The starting design is a 69-residue minibinder that rests its second and third helices against the target, a putative tRNA pseudouridine synthase B from Candidatus Lokiarchaeota, or possibly one domain of it. All structures and binding outcomes here come from computation rather than measurement.

Target sequence: MPKDLTIRQRHFLKSKDKKIVIDQFKSLFPGKDEEFAKLITPKTRIEWIKLDQNQVLYAIDNVLTFWLKGDKIIPLLSYLMKNPNPFKFVKVDQGAIKFVSKGANVMRPGITTIDPTIKKGDIVTILDPQHDRVLSVGESLYNAEEMEKLSDGKVIKCVHSLTDNIWLFSKNFD

Starting design: GLSPREWIEAKLKEIEALVKAENPDLERIDDLVIEVVLALLDFDVKGQITGKEVYNFTKELQKILKLLQ

Predicted complex (target, then binder):
């Protein structure tokens, strides 16, 4: 079980940095301009929040939304609970739910549905087959066509799961 | 029937009993832990418990699991 994270620094982004960060966020919404426009307007306030272990989160109008993990923007599970549809996805079978929820990498045999728009390196959501609930977030190791052709092996690297310390922090954020 | 909170509390007690057993069944404990985590997500999404309650129940679960050490 993860240790608690604490806030080390926080501030609202100024116009220049806000524009840069908005462009990075928009890259998660290809062809989803309407959904993105609901999240980001000219009046939106974006807060940069630095935690322990050099973790950086972004809150949009006081709602934790994104995690900067290395050089990639990751949507937070706390945000995805209400907004699963704008993101590329795979669905896993019933047997995989336990392992994926714990942060296991996603193996090809456990996948029942592959979003055909996935490209190698994309951030994707891993969905429950029957409830469409988001179990974790991962980075795809293959494009969709390649993934379809594989019969085994790791195809998605887990980067954010229900048992990690970022998820736990998000449940105690005001 | 049990409320969401009562259901979680009952599961936490069940996990605690398994953890304190002479020879803890680690696989059974792990299955129940995941069942609780997924239930917390479902109850939160449905608005039946708050994010703070998810946090608090998770901290209780952490305390229980620490007994395995």
């Amino acid at each position: 079980m993860p240790k608690d994270l604490t806030i080390r620094q926080r501030h609202f982004l100024k116009s220049k940095d806000k524009k840069i960060v908005i462009d990075q966020f928009k890259s998660l919404f290809p062809g989803k301009d309407e959904e993105f426009a609901k999240l980001i307007t000219p009046k939106t306030r974006i807060e940069w929040i630095k935690l322990d272990q050099n973790q950086v989160l972004y809150a949009i109008d006081n709602v934790l939304t994104f995690w900067l993990k290395g050089d990639k923007i990751i949507p937070l599970l706390s945000y995805l609970m209400k907004n699963p549809n704008p993101f590329k996805f795979v669905k896993v079978d019933q047997g995989a739910i336990k392992f994926v929820s714990k942060g296991a990498n996603v193996m090809r045999p456990g996948i029942t549905t592959i979003d055909p728009t996935i490209k190698k390196g994309d951030i994707v959501t891993i969905l429950d087959p029957q409830h469409d609930r988001v179990l974790s977030v991962g980075e795809s190791l293959y494009n969709a066509e390649e993934m379809e052709k594989l019969s085994d092996g790791k195809v998605i690297k887990c980067v954010h799961s229900l048992t990690d310390n970022i998820w736990l922090f998000s449940k105690n954020f005001d | 029937g049990l409320s969401p909170r009562e259901w979680i509390e009952a599961k936490l007690k069940e996990i605690e009993a398994l953890v304190k057993a002479e020879n803890p069944d680690l696989e059974r404990i792990d299955d129940l832990v995941i069942e609780v985590v997924l239930a917390l997500l479902d109850f939160d999404v449905k608005g039946q418990i708050t994010g703070k309650e998810v946090y608090n129940f998770t901290k209780e679960l952490q305390k229980i699991l620490k007994l395995l050490q």

On binder helix 2, Asp30, Asp31, Asp42 and Asp44 form salt bridges with target Lys102, Lys98, Arg133 and Lys171, respectively, while Ile34, Val37, Leu41 and Val45 supply nonpolar contacts. Helix 3 lies against target Trp167, Leu168, Lys171 and Asn172 and reaches the target's N-terminus. Each candidate is built from, and compared with, the best design so far, called the template.

## Candidate 1: p.Asp30Pro

How is p.Asp30Pro expected to bind relative to the template?

Result: Likely much impaired. Binder Asp30 pairs with target Lys102, which proline only grazes, and binder Leu41 also loses contact with target Leu162. The missing charge may be compounded by proline's tendency to disturb a helix.

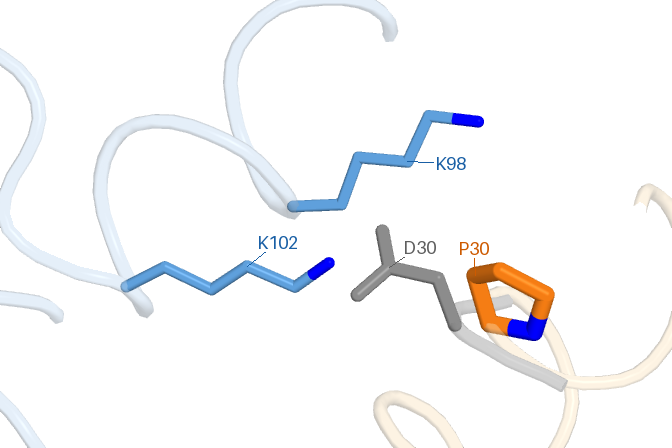
The p.Asp30Pro swap, with the old side chain in gray, the new one in orange, and target Lys98 and Lys102 in blue. Each close-up shows one of several predicted models, with close polar atoms joined by dashes; the description keeps to bonds found in a majority of the models.

## Candidate 2: p.Leu38Tyr

What is the predicted effect of p.Leu38Tyr on binding?

Result: Strongly negative. Where leucine makes only glancing contact, tyrosine presses against target Ile97, Ser101, Arg133 and Leu135 and hydrogen-bonds to Ser101. Binder Leu41 meanwhile trades target Arg133 for Trp167. The added contacts do not explain the decline, though the ring may be too bulky here.

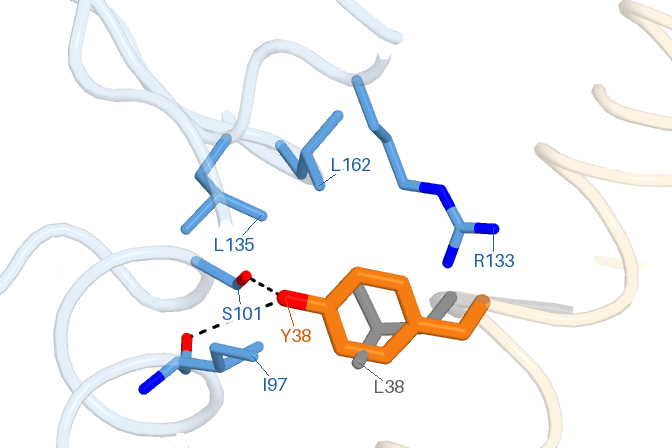
The p.Leu38Tyr swap among target Ile97, Ser101, Arg133, Leu135 and Leu162.

## Candidate 3: p.Asp31Glu/p.Val45Ser

Is the p.Asp31Glu/p.Val45Ser variant a stronger binder?

Result: No, it is predicted to be weaker. Glu31 keeps the binder's charge but loses the salt bridge to target Lys98. Binder Ser45 still touches target Met81, though with less nonpolar surface, and binder Asp42 loses its bridge to target Arg133. Either swap could be responsible.

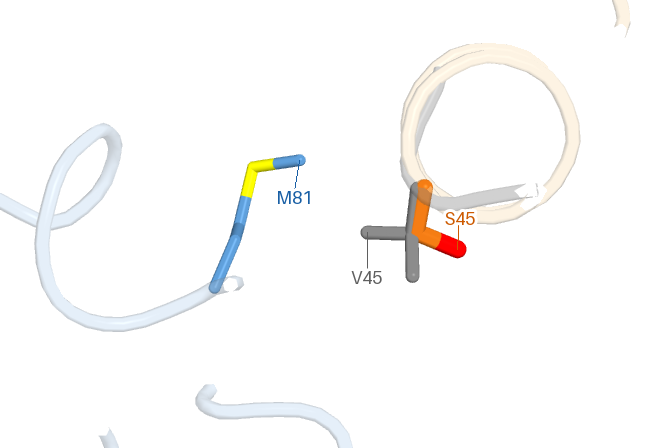
The p.Val45Ser swap beside target Met81.

## Candidate 4: p.Lys52Ser

Does p.Lys52Ser push affinity up or down?

Result: Down, by prediction. Binder Lys52 hydrogen-bonds to target Asn172 and, backbone to backbone, to Lys171. Serine keeps neither bond, and a new contact between binder Val37 and target Thr163 apparently cannot compensate. Even a backbone bond can depend on the side chain.

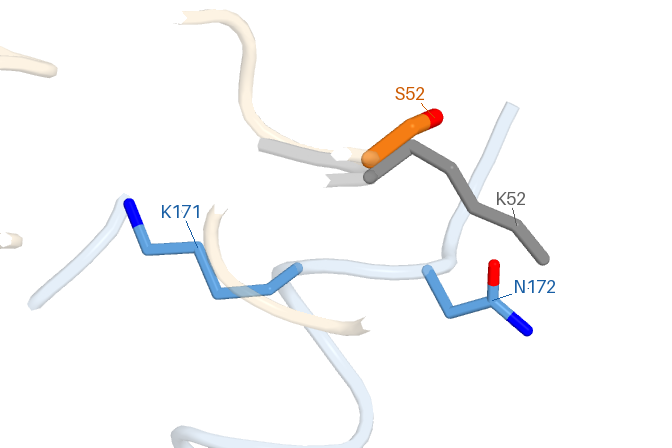
The p.Lys52Ser swap near target Lys171 and Asn172.

## Candidate 5: p.Gln62Met

What binding should we expect from p.Gln62Met, compared with the template?

Result: Likely comparable. Binder Gln62 touches target Met1 and hydrogen-bonds to the backbone of Pro2. Methionine instead lies against target Pro2 and Leu168, plausibly an even exchange of polar for nonpolar contact. The starting design remains the template.

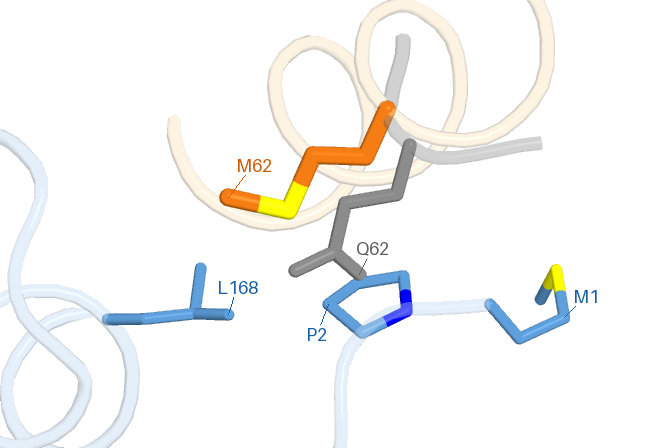
The p.Gln62Met swap with target Met1, Pro2 and Leu168.

## Candidate 6: p.Thr58Val

What is the computed effect of p.Thr58Val on binding?

Result: Positive. Threonine contacts target Leu168, and valine reaches Trp167 as well. Replacing a hydroxyl with a methyl preserves the branched shape and probably suits these hydrophobic neighbours better. The swap enters the template.

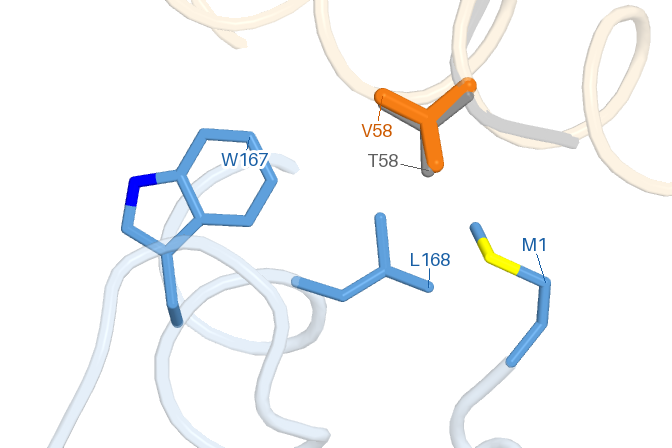
The p.Thr58Val swap with target Met1, Trp167 and Leu168.

## Candidate 7: p.Glu27Asp

Does p.Glu27Asp make a stronger binder?

Result: No, it is predicted to bind about as well. Both acids only brush target Lys98, so shortening the side chain seems to matter little. The template keeps Glu27.

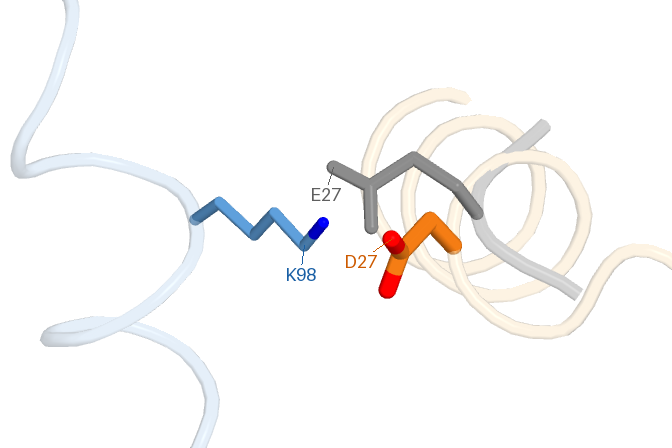
The p.Glu27Asp swap near target Lys98.

## Candidate 8: p.Val54Ala

Which way would you expect p.Val54Ala to move affinity?

Result: Sharply down, in the model. Binder Val54 nestles against target Trp167 and Lys171, whereas alanine holds no lasting contact. Its lone methyl is probably too short to span the gap.

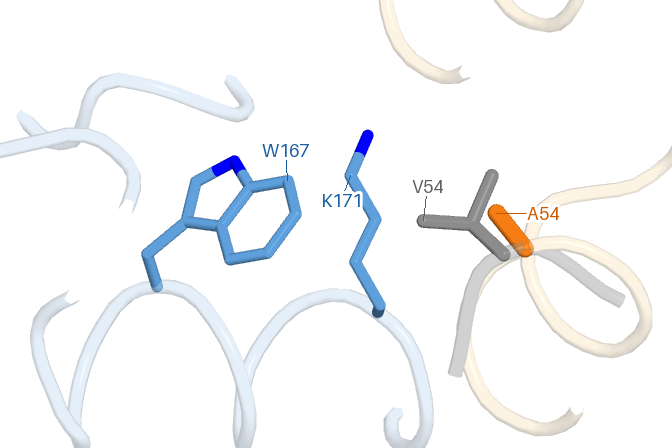
The p.Val54Ala swap facing target Trp167 and Lys171.

## Candidate 9: p.Val54Trp

How should binding with p.Val54Trp compare with the template?

Result: Likely much impaired. Tryptophan keeps valine's partners and adds target Leu168, and binder Lys59 gains packing against target Asp4. However, binder Val58 loses target Trp167. The large ring may gain its contacts by displacing a well-fitted neighbour.

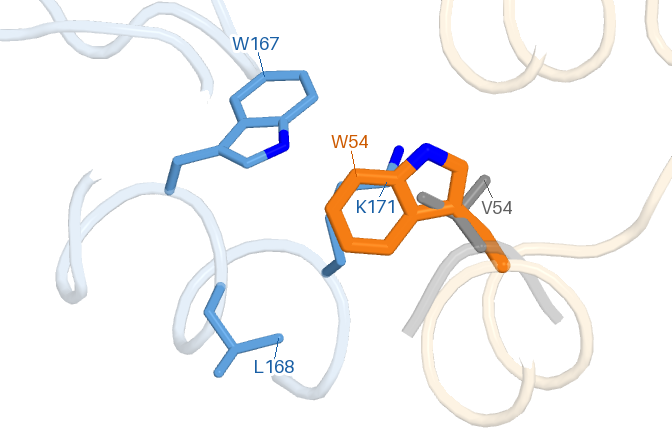
The p.Val54Trp swap with target Trp167, Leu168 and Lys171.

## Candidate 10: p.Leu41Asn

What is the predicted effect of p.Leu41Asn on binding?

Result: Positive. Leucine rests on target Met81, Arg133 and Leu162. Asparagine keeps Met81 and hydrogen-bonds to target Trp167 and Lys171, while binder Val37 gains contact with Trp167. The small amide plausibly satisfies polar groups that leucine cannot. Asn41 joins Val58 in the template.

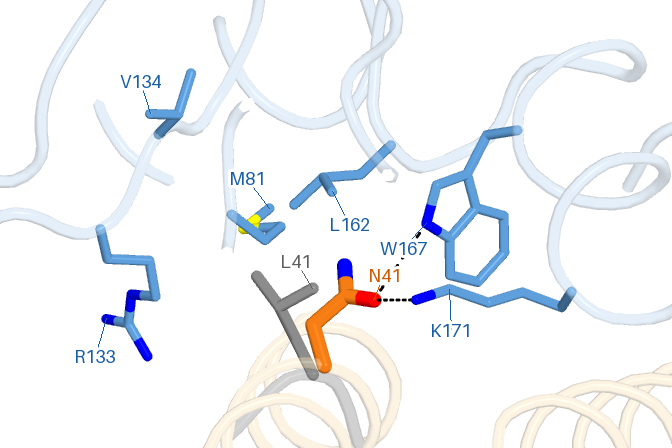
The p.Leu41Asn swap among target Met81, Arg133, Val134, Leu162, Trp167 and Lys171.

## Candidate 11: p.Val58Asp

Is the p.Val58Asp variant a stronger binder?

Result: No, it is predicted to be far weaker. Aspartate keeps target Leu168 but loses Trp167. Binder Val37 also leaves Trp167, Lys52 stops packing against target Asn172, and Gln62 loses its hydrogen bond to target Pro2. Burying a charge on this hydrophobic patch probably unsettles the wider interface.

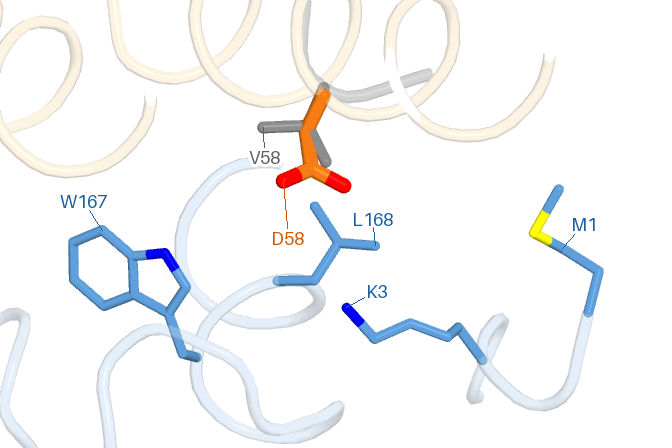
The p.Val58Asp swap with target Met1, Lys3, Trp167 and Leu168.

## Candidate 12: p.Asp42Glu

Does p.Asp42Glu raise or lower the computed affinity?

Result: Neither, it seems. Glutamate preserves the salt bridge with target Arg133 but not aspartate's packing against it, and binder Asp44 gains a bridge to target Lys82. These changes may offset each other. The template keeps Asp42.

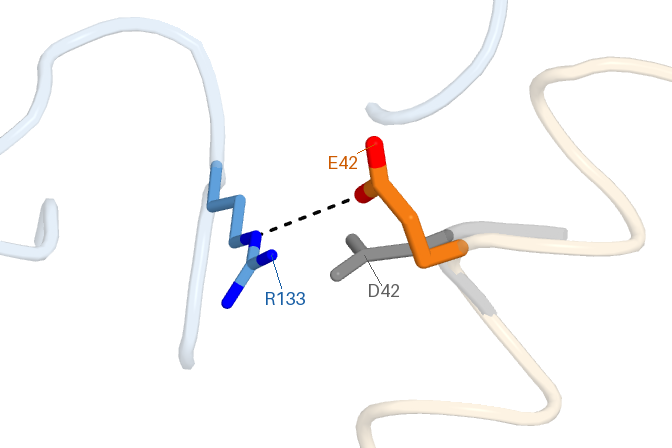
The p.Asp42Glu swap beside target Arg133.

## Candidate 13: p.Gln62Asp

What is the expected binding outcome of p.Gln62Asp?

Result: Likely comparable to the template. Aspartate still touches target Met1 but drops the hydrogen bond to Pro2, and binder Lys52 loses packing against target Asn172. As with methionine here, the Pro2 bond appears dispensable. Gln62 stays.

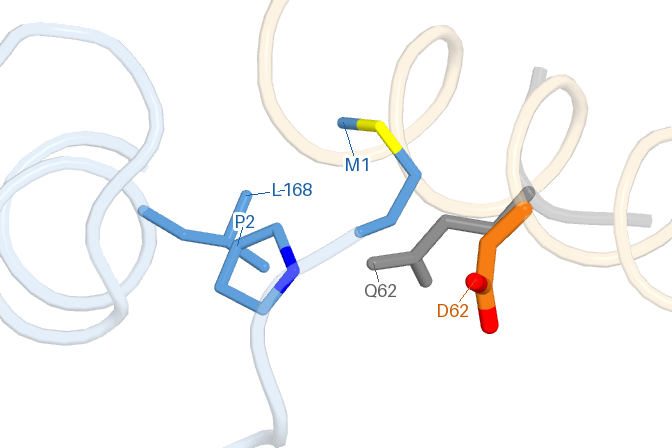
The p.Gln62Asp swap with target Met1, Pro2 and Leu168.

## Candidate 14: p.Asp44Glu/p.Val45Phe

What, is the modelled effect of p.Asp44Glu/p.Val45Phe on binding?

Result: Positive. The longer Glu44 retains the binder's salt bridge to target Lys171 and adds packing against Lys171 and Met81. Phe45 covers target Arg133 as well as valine's partner, Met81.

Elsewhere, binder Ile34 gains target Ser101, Val37 gains target Thr163, Asn41 shifts from target Met81 to Leu162, and Asp30 loses packing against target Lys102. Fuller coverage around Met81 may explain the gain, but neither swap can be credited alone. Both enter the template.

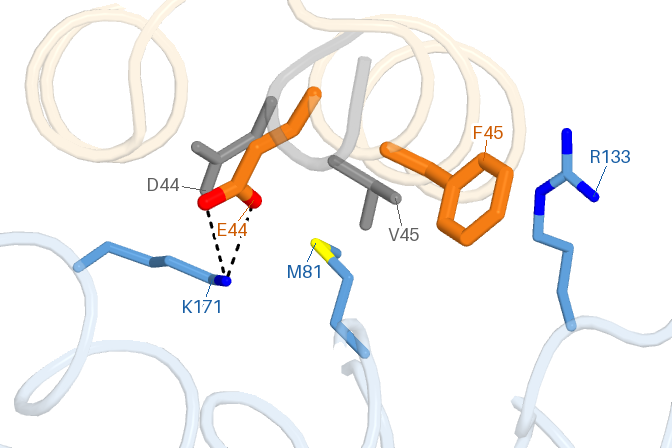
The p.Asp44Glu/p.Val45Phe swaps with target Met81, Arg133 and Lys171.

## Candidate 15: p.Val54Ala

On this updated template, does p.Val54Ala give a stronger binder?

Result: No, it is predicted to be weaker. Alanine again gives up valine's hold on target Trp167 and Lys171. Binder Val37 and Asp42 gain packing against target Leu162 and Arg133, respectively, and binder Lys46 no longer sits near the like charge of Arg133. These changes apparently cannot replace the lost contact, so Val54 stays.

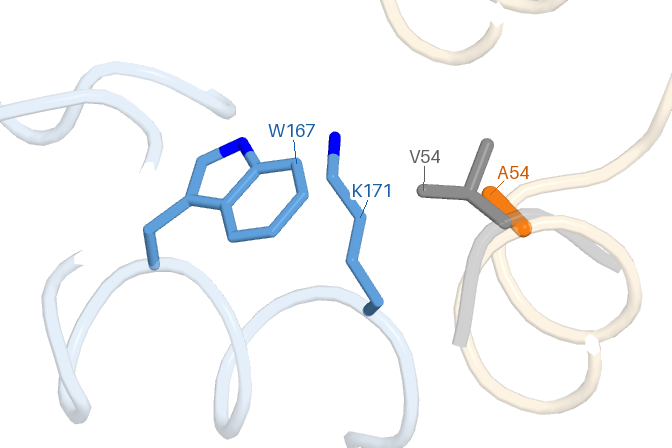
The p.Val54Ala swap beside target Trp167 and Lys171.

## The final design and what the target favors

The best design is candidate 14, which carries p.Leu41Asn/p.Asp44Glu/p.Val45Phe/p.Thr58Val. It is predicted to bind far better than the start, and its interface is modelled with confidence.

Final sequence: GLSPREWIEAKLKEIEALVKAENPDLERIDDLVIEVVLALNDFEFKGQITGKEVYNFVKELQKILKLLQ

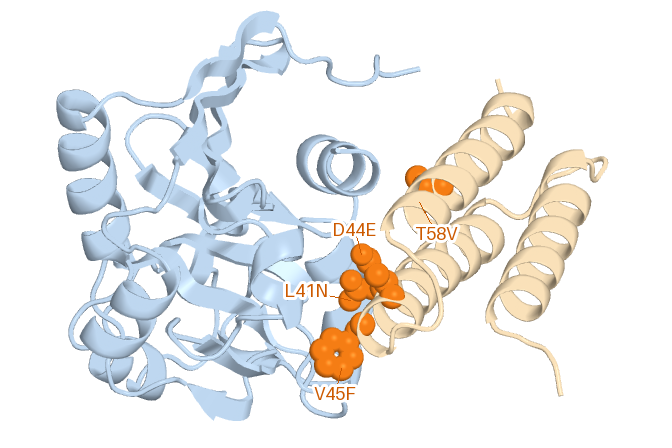
The whole final complex, with the target in pale blue, the binder in pale orange, and side chains that differ from the start as orange spheres.

On binder helix 3, the predictions favor compact hydrophobic side chains around target Trp167 and Leu168. Valine fares best of those tried at both 54 and 58. Avoid alanine or tryptophan at 54 and aspartate at 58. Binder Lys52, bonded to target Lys171 and Asn172, is preferred over serine.

On helix 2, they favor keeping the acids at 30, 31, 42 and 44 opposite the target's lysines and arginine, with Glu44 and Phe45 together covering target Met81. Asparagine is preferred over leucine at 41, although the final model shows it against target Leu162 without its earlier hydrogen bonds, so the reason is uncertain. Proline at 30, tyrosine at 38 and the Glu31/Ser45 pair are disfavored, while binder positions 27, 42 and 62 tolerate the swaps tried. Throughout, the predictions favor matching a side chain's size and polarity to its site over simply adding contacts.